# Fitting a nanobody to an IrrE N-terminal-like domain

A protein surface that mixes charged and greasy side chains poses a double problem. A binder has to cover the nonpolar patches while offering partners to the charges it takes out of water. The target here, an IrrE N-terminal-like domain-containing protein from Eubacteriales, has such a surface, with glutamates and arginines lying near aromatic and aliphatic side chains.

The target sequence: MDNYPDEYWYGLLLSKDSAARPLTSMQKSIIIKQSMQEAALQKEHIRKCFGDQPPESCLGRMGFDLKDDGREPMAAFLYMGLMEPDSKTVWINMTLISMVEHYMEVHMPEDISRRQKLREIVCWHELYHVIEECTPDIYTRNVRVPGRFLGMIPCCRKVEAASEIGAIHFSKLMSDVAFSPYIYTRYLMAAANQDLEVRYGH

The starting nanobody (VHH): EVQLVESGGGLVQPGGSLRLSCAASGFTFSSYPMSWVRQAPGKGLEWIGRISTDGFTDYNPSLQSLVTISRDNSKNTLYLQMNSLRAEDTATYYCARETRSFFAMHYWGQGTTVTVSS

Predicted structure:
Amino acid sequence: MDNYPDEYWYGLLLSKDSAARPLTSMQKSIIIKQSMQEAALQKEHIRKCFGDQPPESCLGRMGFDLKDDGREPMAAFLYMGLMEPDSKTVWINMTLISMVEHYMEVHMPEDISRRQKLREIVCWHELYHVIEECTPDIYTRNVRVPGRFLGMIPCCRKVEAASEIGAIHFSKLMSDVAFSPYIYTRYLMAAANQDLEVRYGH
Amino acid sequence: EVQLVESGGGLVQPGGSLRLSCAASGFTFSSYPMSWVRQAPGKGLEWIGRISTDGFTDYNPSLQSLVTISRDNSKNTLYLQMNSLRAEDTATYYCARETRSFFAMHYWGQGTTVTVSS
């Protein structure tokens, strides 16, 4: 069981962000803390505006369609949830969600609640990106740090991982789970790799 | 509808160079990081590299000296320049739009095939 603190998982996201990679541990900690605080603020705003409604209702009230993309996993197409701002659509892929639920059923059959929460968490995660689209000055889309373009020209670089930290933390808070939703992406990659090996491997 | 269409593949001799293109439509191209991956026959997916919205690149260390990723936001096009090609670079090459969703890595194209052979 991967029972690490939330900040551990968010640190992994920053470590993969090239704008954040040269930052000190203190600078990274500030970004994590501020992104978590933004997610908590947005939970308060959603509950004030809509009450205790499920994510599907909140999406509809924000003018977004929720659609099921039932395509099977393929090398060129691999997601459980996707927010498309240009079409005001959140896509979920129930085929891939079911594949991850099956992976969890086989490999961790005792963890029923984690398996049952997946769809809801995916929807809350994408709703956070809807909130970001509707809130241009939101912290998690506006984290900038010093950098150098082409190695020479001083500039400000956007820390794109902050948006994902906000979305993951928001989905945790809205679904009221004790674990980090970060773990689902590890299951997605494991399940997808096993499926590709079965279909195309020897 | 989001679409990514790879092109520029074909037969190339060892030591040759090739530039692949990925034409993007149905979304605001400049707002998304983009990536290239490849799959050799009978092998798993291999990540080549990515380019951020602000133009910064990160590469697979084993390929870093051989490839260059660029983007032209005015043409909605992602590029992969490959040099000093060898038989082991024979693969189907896919472009992908990275999403803001951590629950996804999205490959939209059907790929373009590069064959390195005498």

All structures and binding effects described here come from computation, not from measurement. Residues are numbered sequentially along each chain, without an antibody numbering scheme. Every mutation is in the binder, and each candidate is compared with the reference, meaning the best design so far.

## R50N/R100T

The first candidate, R50N/R100T, is a poorer predicted binder than the starting design. In the reference, R50 in CDR2 forms a salt bridge with target E160. R100 in CDR3 rests against target H129 and hydrogen-bonds to it through the backbone, although it also sits near the like charge of target R141.

The candidate cannot be placed reliably on the target, so its contacts are unknown and neither mutation can be singled out. Both arginines stay.

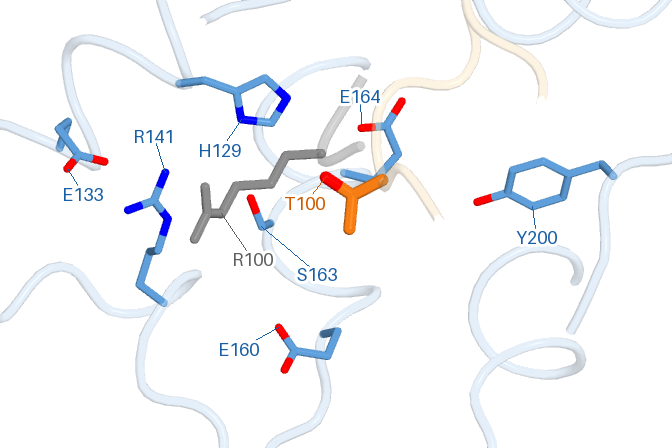
R100T near target H129, E133 and R141, with the old side chain in gray, the new one in orange and target residues in blue. Throughout, dashed lines are the polar contacts of just the one model drawn; the text counts only contacts that most of the models share.

## T28S/D58S

With T28S/D58S, predicted binding is reduced. T28 in CDR1 hydrogen-bonds to target D86 through both side chain and backbone, while D58 in CDR2 hydrogen-bonds to target S18. Serine can make such bonds in principle, but the modelled complex is too uncertain to show whether it does here. The pair is dropped.

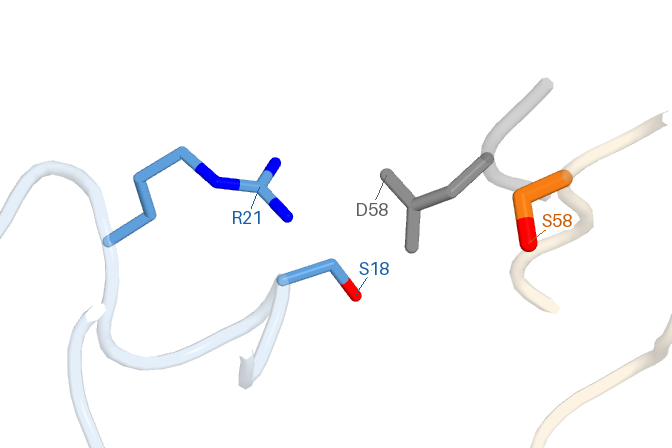
D58S beside target S18 and R21.

## D54E

Lengthening an acidic CDR2 side chain with D54E improves predicted binding. The aspartate only grazes target F149, R157 and K158, whereas the glutamate forms a salt bridge with target R144. Its extra methylene plausibly lets the carboxylate sit more comfortably against this basic patch.

Elsewhere, binder T53 loses its hydrogen bond to target E160, and binder H106 eases away from target F77. D54E becomes part of the reference.

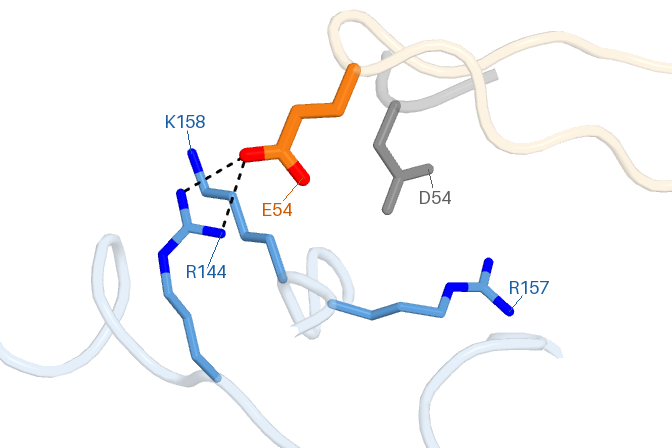
D54E with target R144, R157 and K158.

## F56V

F56V makes a far poorer predicted binder. The CDR2 phenylalanine lies against target F149, C155 and R157, all on strands, and no dependable binding geometry emerges for the valine variant. A short, branched side chain probably cannot cover the surface that the broad ring does. F56 is kept.

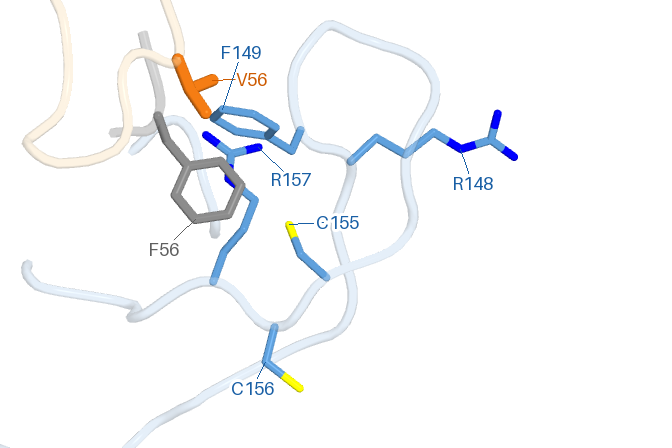
F56V among target R148, F149, C155 and R157.

## R50N

On its own, R50N is computed to be unfavorable. The arginine's salt bridge with target E160 disappears, and the shorter, neutral asparagine finds no lasting partner.

Binder D58 trades its hydrogen bond to target S18 for packing there and a salt bridge with target R21. That apparently does not make up for the lost pairing with E160, and the reference stands.

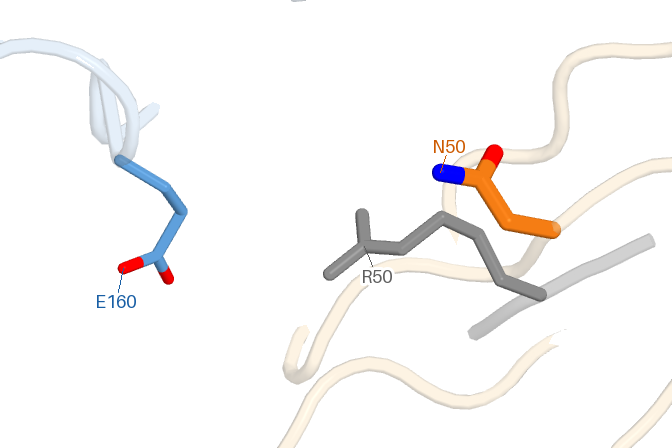
R50N and target E160.

## F103L/M105I

Predicted binding is weaker with the CDR3 pair F103L/M105I. In the current reference, F103 contacts target T185 and M105 contacts target A76. The leucine instead meets target M80, while the isoleucine lies against target L78 and makes a backbone-to-backbone hydrogen bond with it. Binder T28 also loses its backbone hydrogen bond to target D86.

Both new side chains find hydrophobic partners, so the contacts offer no clear explanation. Neither mutation is retained.

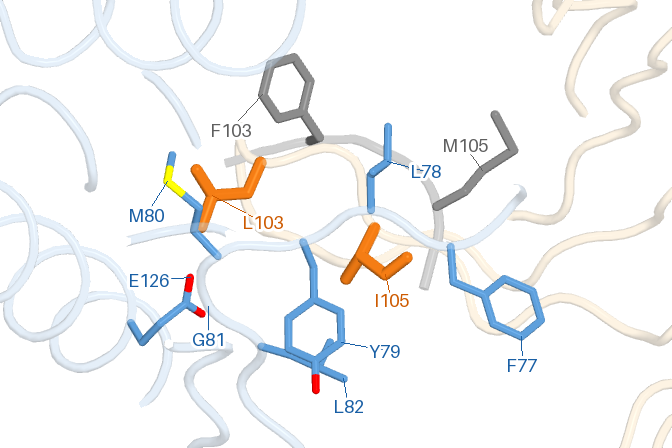
F103L/M105I along the target stretch from F77 to L82.

## H106Q

H106Q leaves predicted binding essentially unchanged. The CDR3 histidine only brushes target F77, and the glutamine is just as loosely associated with target A76. Exchanging one weakly engaged polar side chain for another of similar size seems to matter little, so the reference keeps H106.

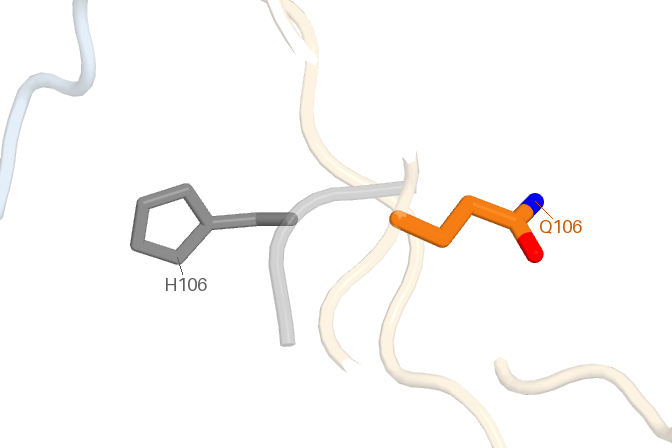
H106Q, with the old binder laid onto the new pose and no target residue near enough to draw.

## G55Y/F103G

The G55Y/F103G candidate is a better predicted binder. In CDR2, G55 hardly reaches target F149, but the tyrosine packs against it. In CDR3, removing the F103 ring gives up packing on target T185 and leaves only glancing contacts.

Neighboring binder F102 gains backbone hydrogen bonds with target M80 and G81 and packs against target V122, while binder R100 loses a salt bridge that it makes with target E133 in the reference. The benefit could come from the added aromatic contact, a more flexible CDR3, or both. The two mutations are carried forward together.

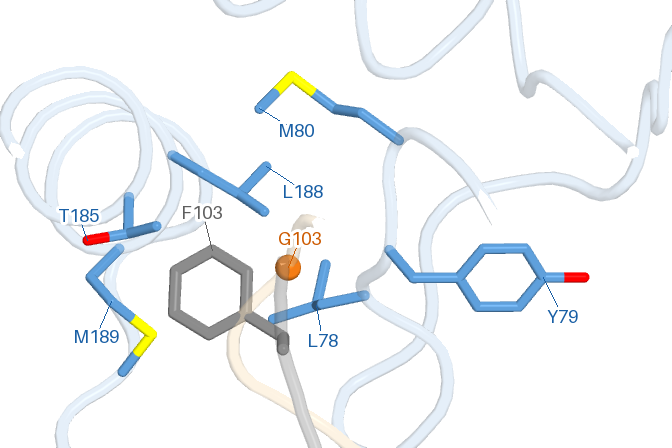
F103G near target L78, Y79, M80, T185 and L188.

## R50Y

Predicted binding is greatly reduced by R50Y. The salt bridge to target E160 is lost, and the tyrosine makes only faint contact with target S18. Binder D58 again turns to a salt bridge with target R21.

Neither a small amide nor a large ring replaces the arginine, which suggests that this position needs a positive charge within reach of E160. R50 remains.

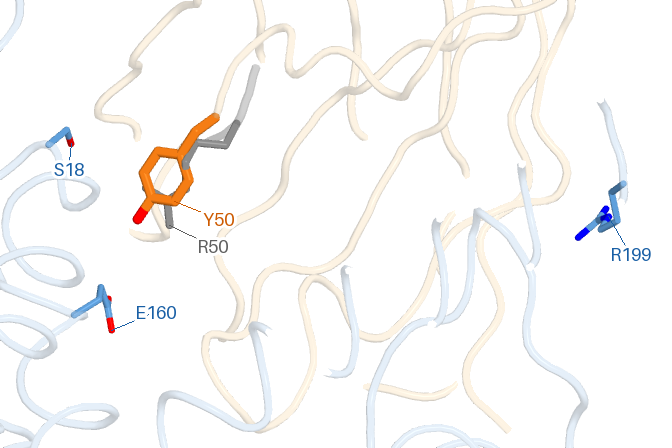
R50Y with target S18, E160 and R199.

## H106V

With H106V, predicted binding is about the same. The histidine, now just skimming target A76, gives way to a valine that packs against target Y79. Next door, binder M105 loses a backbone hydrogen bond with target L78. The gain and loss may cancel, and the valine is not adopted.

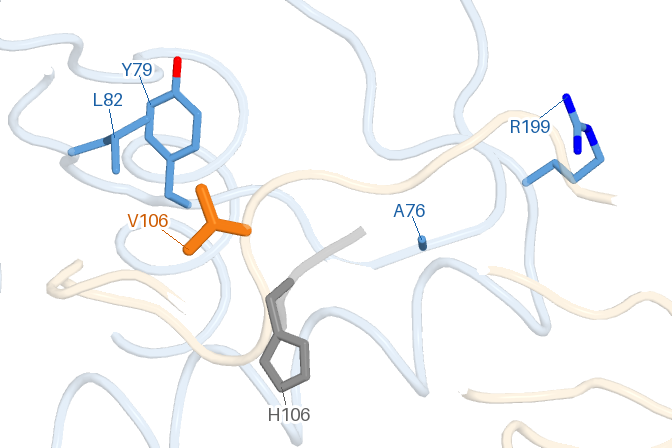
H106V near target A76, Y79 and L82.

## H106A

H106A is computed to be favorable. Where the histidine is barely engaged, the alanine nestles against target Y79 and L82, and its backbone hydrogen-bonds to target R71. The nanobody shifts on the target, bringing binder V37 and A96 against target F77 and restoring the salt bridge from binder R100 to target E133. In exchange, binder F102 gives up its contacts with target M80 and G81.

A methyl group may allow a close fit that histidine, glutamine and valine are too bulky for. H106A joins the reference.

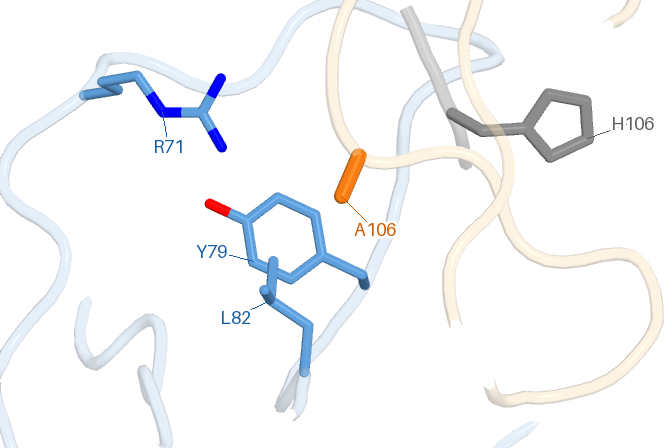
H106A with target R71, Y79 and L82, the old binder laid onto the new pose.

## F102H

Changing a CDR3 ring with F102H weakens predicted binding. The phenylalanine now lies across target K16, D17, E160, A161 and E164, but the histidine keeps only the contact with E164. Binder T28 and Y107 also lose hydrogen bonds to target D86 and E84, respectively.

Charged residues have nonpolar carbon stems, and the larger, greasier phenyl ring probably covers them better than an imidazole does. The reference keeps F102.

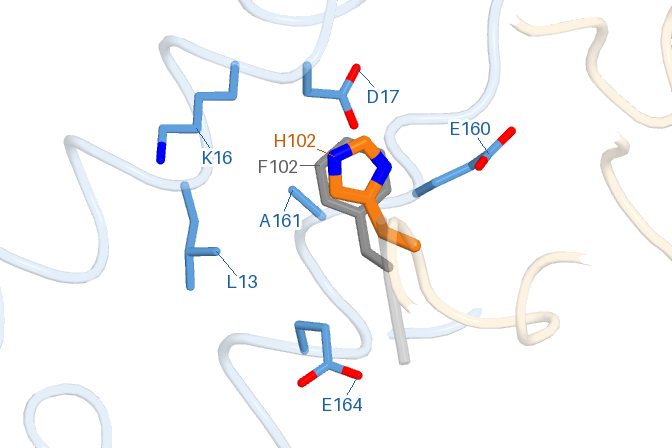
F102H among target K16, D17, E160, A161 and E164.

## E54D

E54D, a return to the starting residue, gives a poorer predicted binder. In this setting both acids form a salt bridge with target R144, so the mere presence of that bridge cannot explain the preference for glutamate.

Farther away, binder T28 loses its hydrogen bond to target D86 and binder Y107 stops packing against target E84, although binder L45 and F102 gain contacts. Perhaps the shorter side chain holds the bridge at some cost to the overall fit. E54 stays.

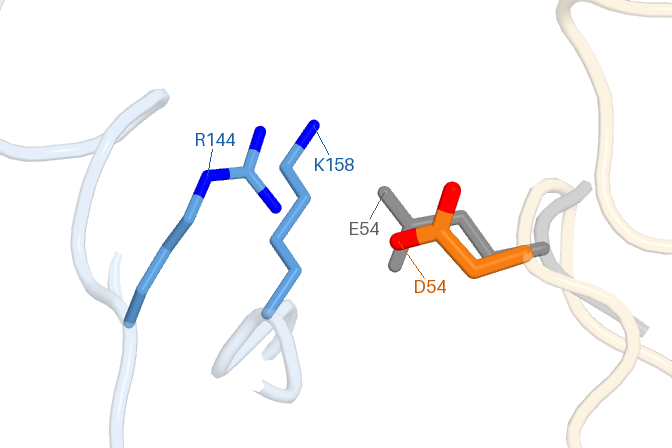
E54D beside target R144 and K158.

## R100Y/S101K

The CDR3 pair R100Y/S101K is computed to be unfavorable. R100 packs against target H129 and forms a salt bridge with target E133. The tyrosine makes a hydrogen bond to E133 instead and lies against target M83, P85 and R141. S101 has only marginal contacts, whereas the lysine pairs with target E126, hydrogen-bonds to the target G81 backbone and packs against target E164.

These contacts look attractive and do not account for the result. Crowding, or the cost of stripping water from lysine, may contribute. Both mutations are set aside.

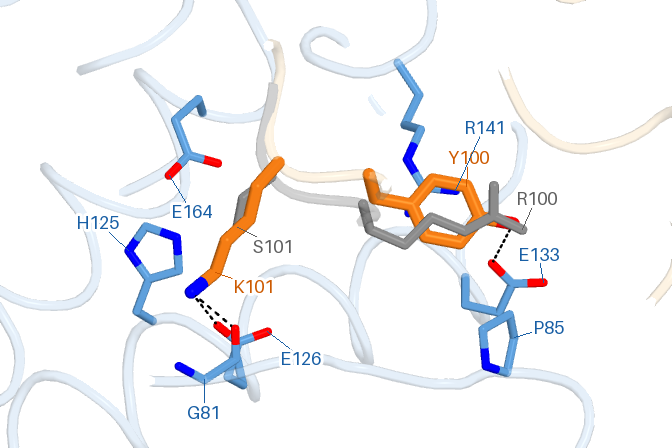
R100Y/S101K with target G81, P85, E126, E133, R141 and E164.

## S101L

Predicted binding is much weaker with S101L. The serine sits lightly beside target H125, E126, H129 and E164, a polar cluster on helices. The leucine packs against H125 and makes a backbone hydrogen bond to E164, but other contacts give way: binder A96 with target F77, binder R100 with target E133, and binder F102 with target E160.

A bulky side chain in this polar recess probably displaces the rest of CDR3, so S101 is retained.

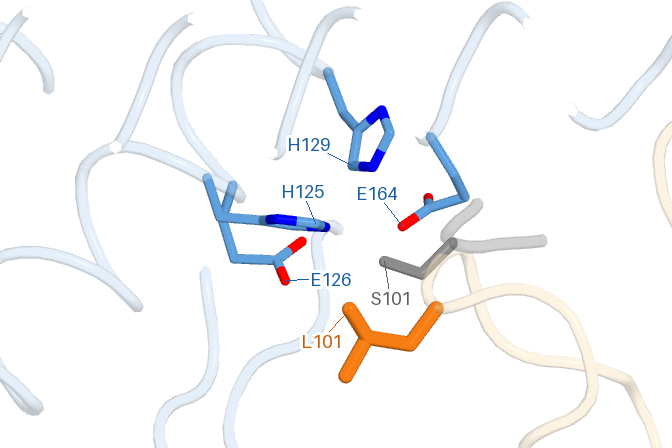
S101L among target H125, E126, H129 and E164.

## The design with D54E/G55Y/F103G/H106A

The best design in the series carries D54E/G55Y/F103G/H106A. It is a far better predicted binder than the start, and its interface is modelled with confidence.

Its sequence: EVQLVESGGGLVQPGGSLRLSCAASGFTFSSYPMSWVRQAPGKGLEWIGRISTEYFTDYNPSLQSLVTISRDNSKNTLYLQMNSLRAEDTATYYCARETRSFGAMAYWGQGTTVTVSS

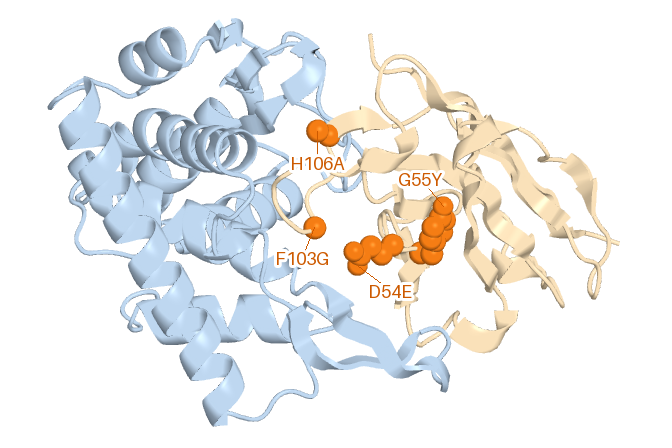
The whole final complex, with the target in pale blue, the binder in pale orange and the D54E/G55Y/F103G/H106A side chains as orange spheres.

## What this target wants from a binder

In the binder's CDR2, the predictions favor matched charges beside aromatic rings: arginine at 50 for target E160, glutamate at 54 for target R144, and phenylalanine at 56 for the strand surface around target F149. Tyrosine at 55 and glycine at 103 are favored as a pair, with their separate contributions unknown.

In CDR3, they favor phenylalanine at 102 and small side chains at 101 and 106. Serine at 101 suits the target's histidine and glutamate cluster, and alanine at 106 fits against target Y79 and L82, with nearby CDR3 and framework residues covering target F77. Keeping binder T28, D58 and R100 also looks sensible, though that evidence comes only from paired mutations.

The computed results argue most strongly against tyrosine at 50, valine at 56 and leucine at 101. More broadly, they discourage removing the charge that faces target E160, shrinking the ring that covers the strands, and adding bulk beside target H125.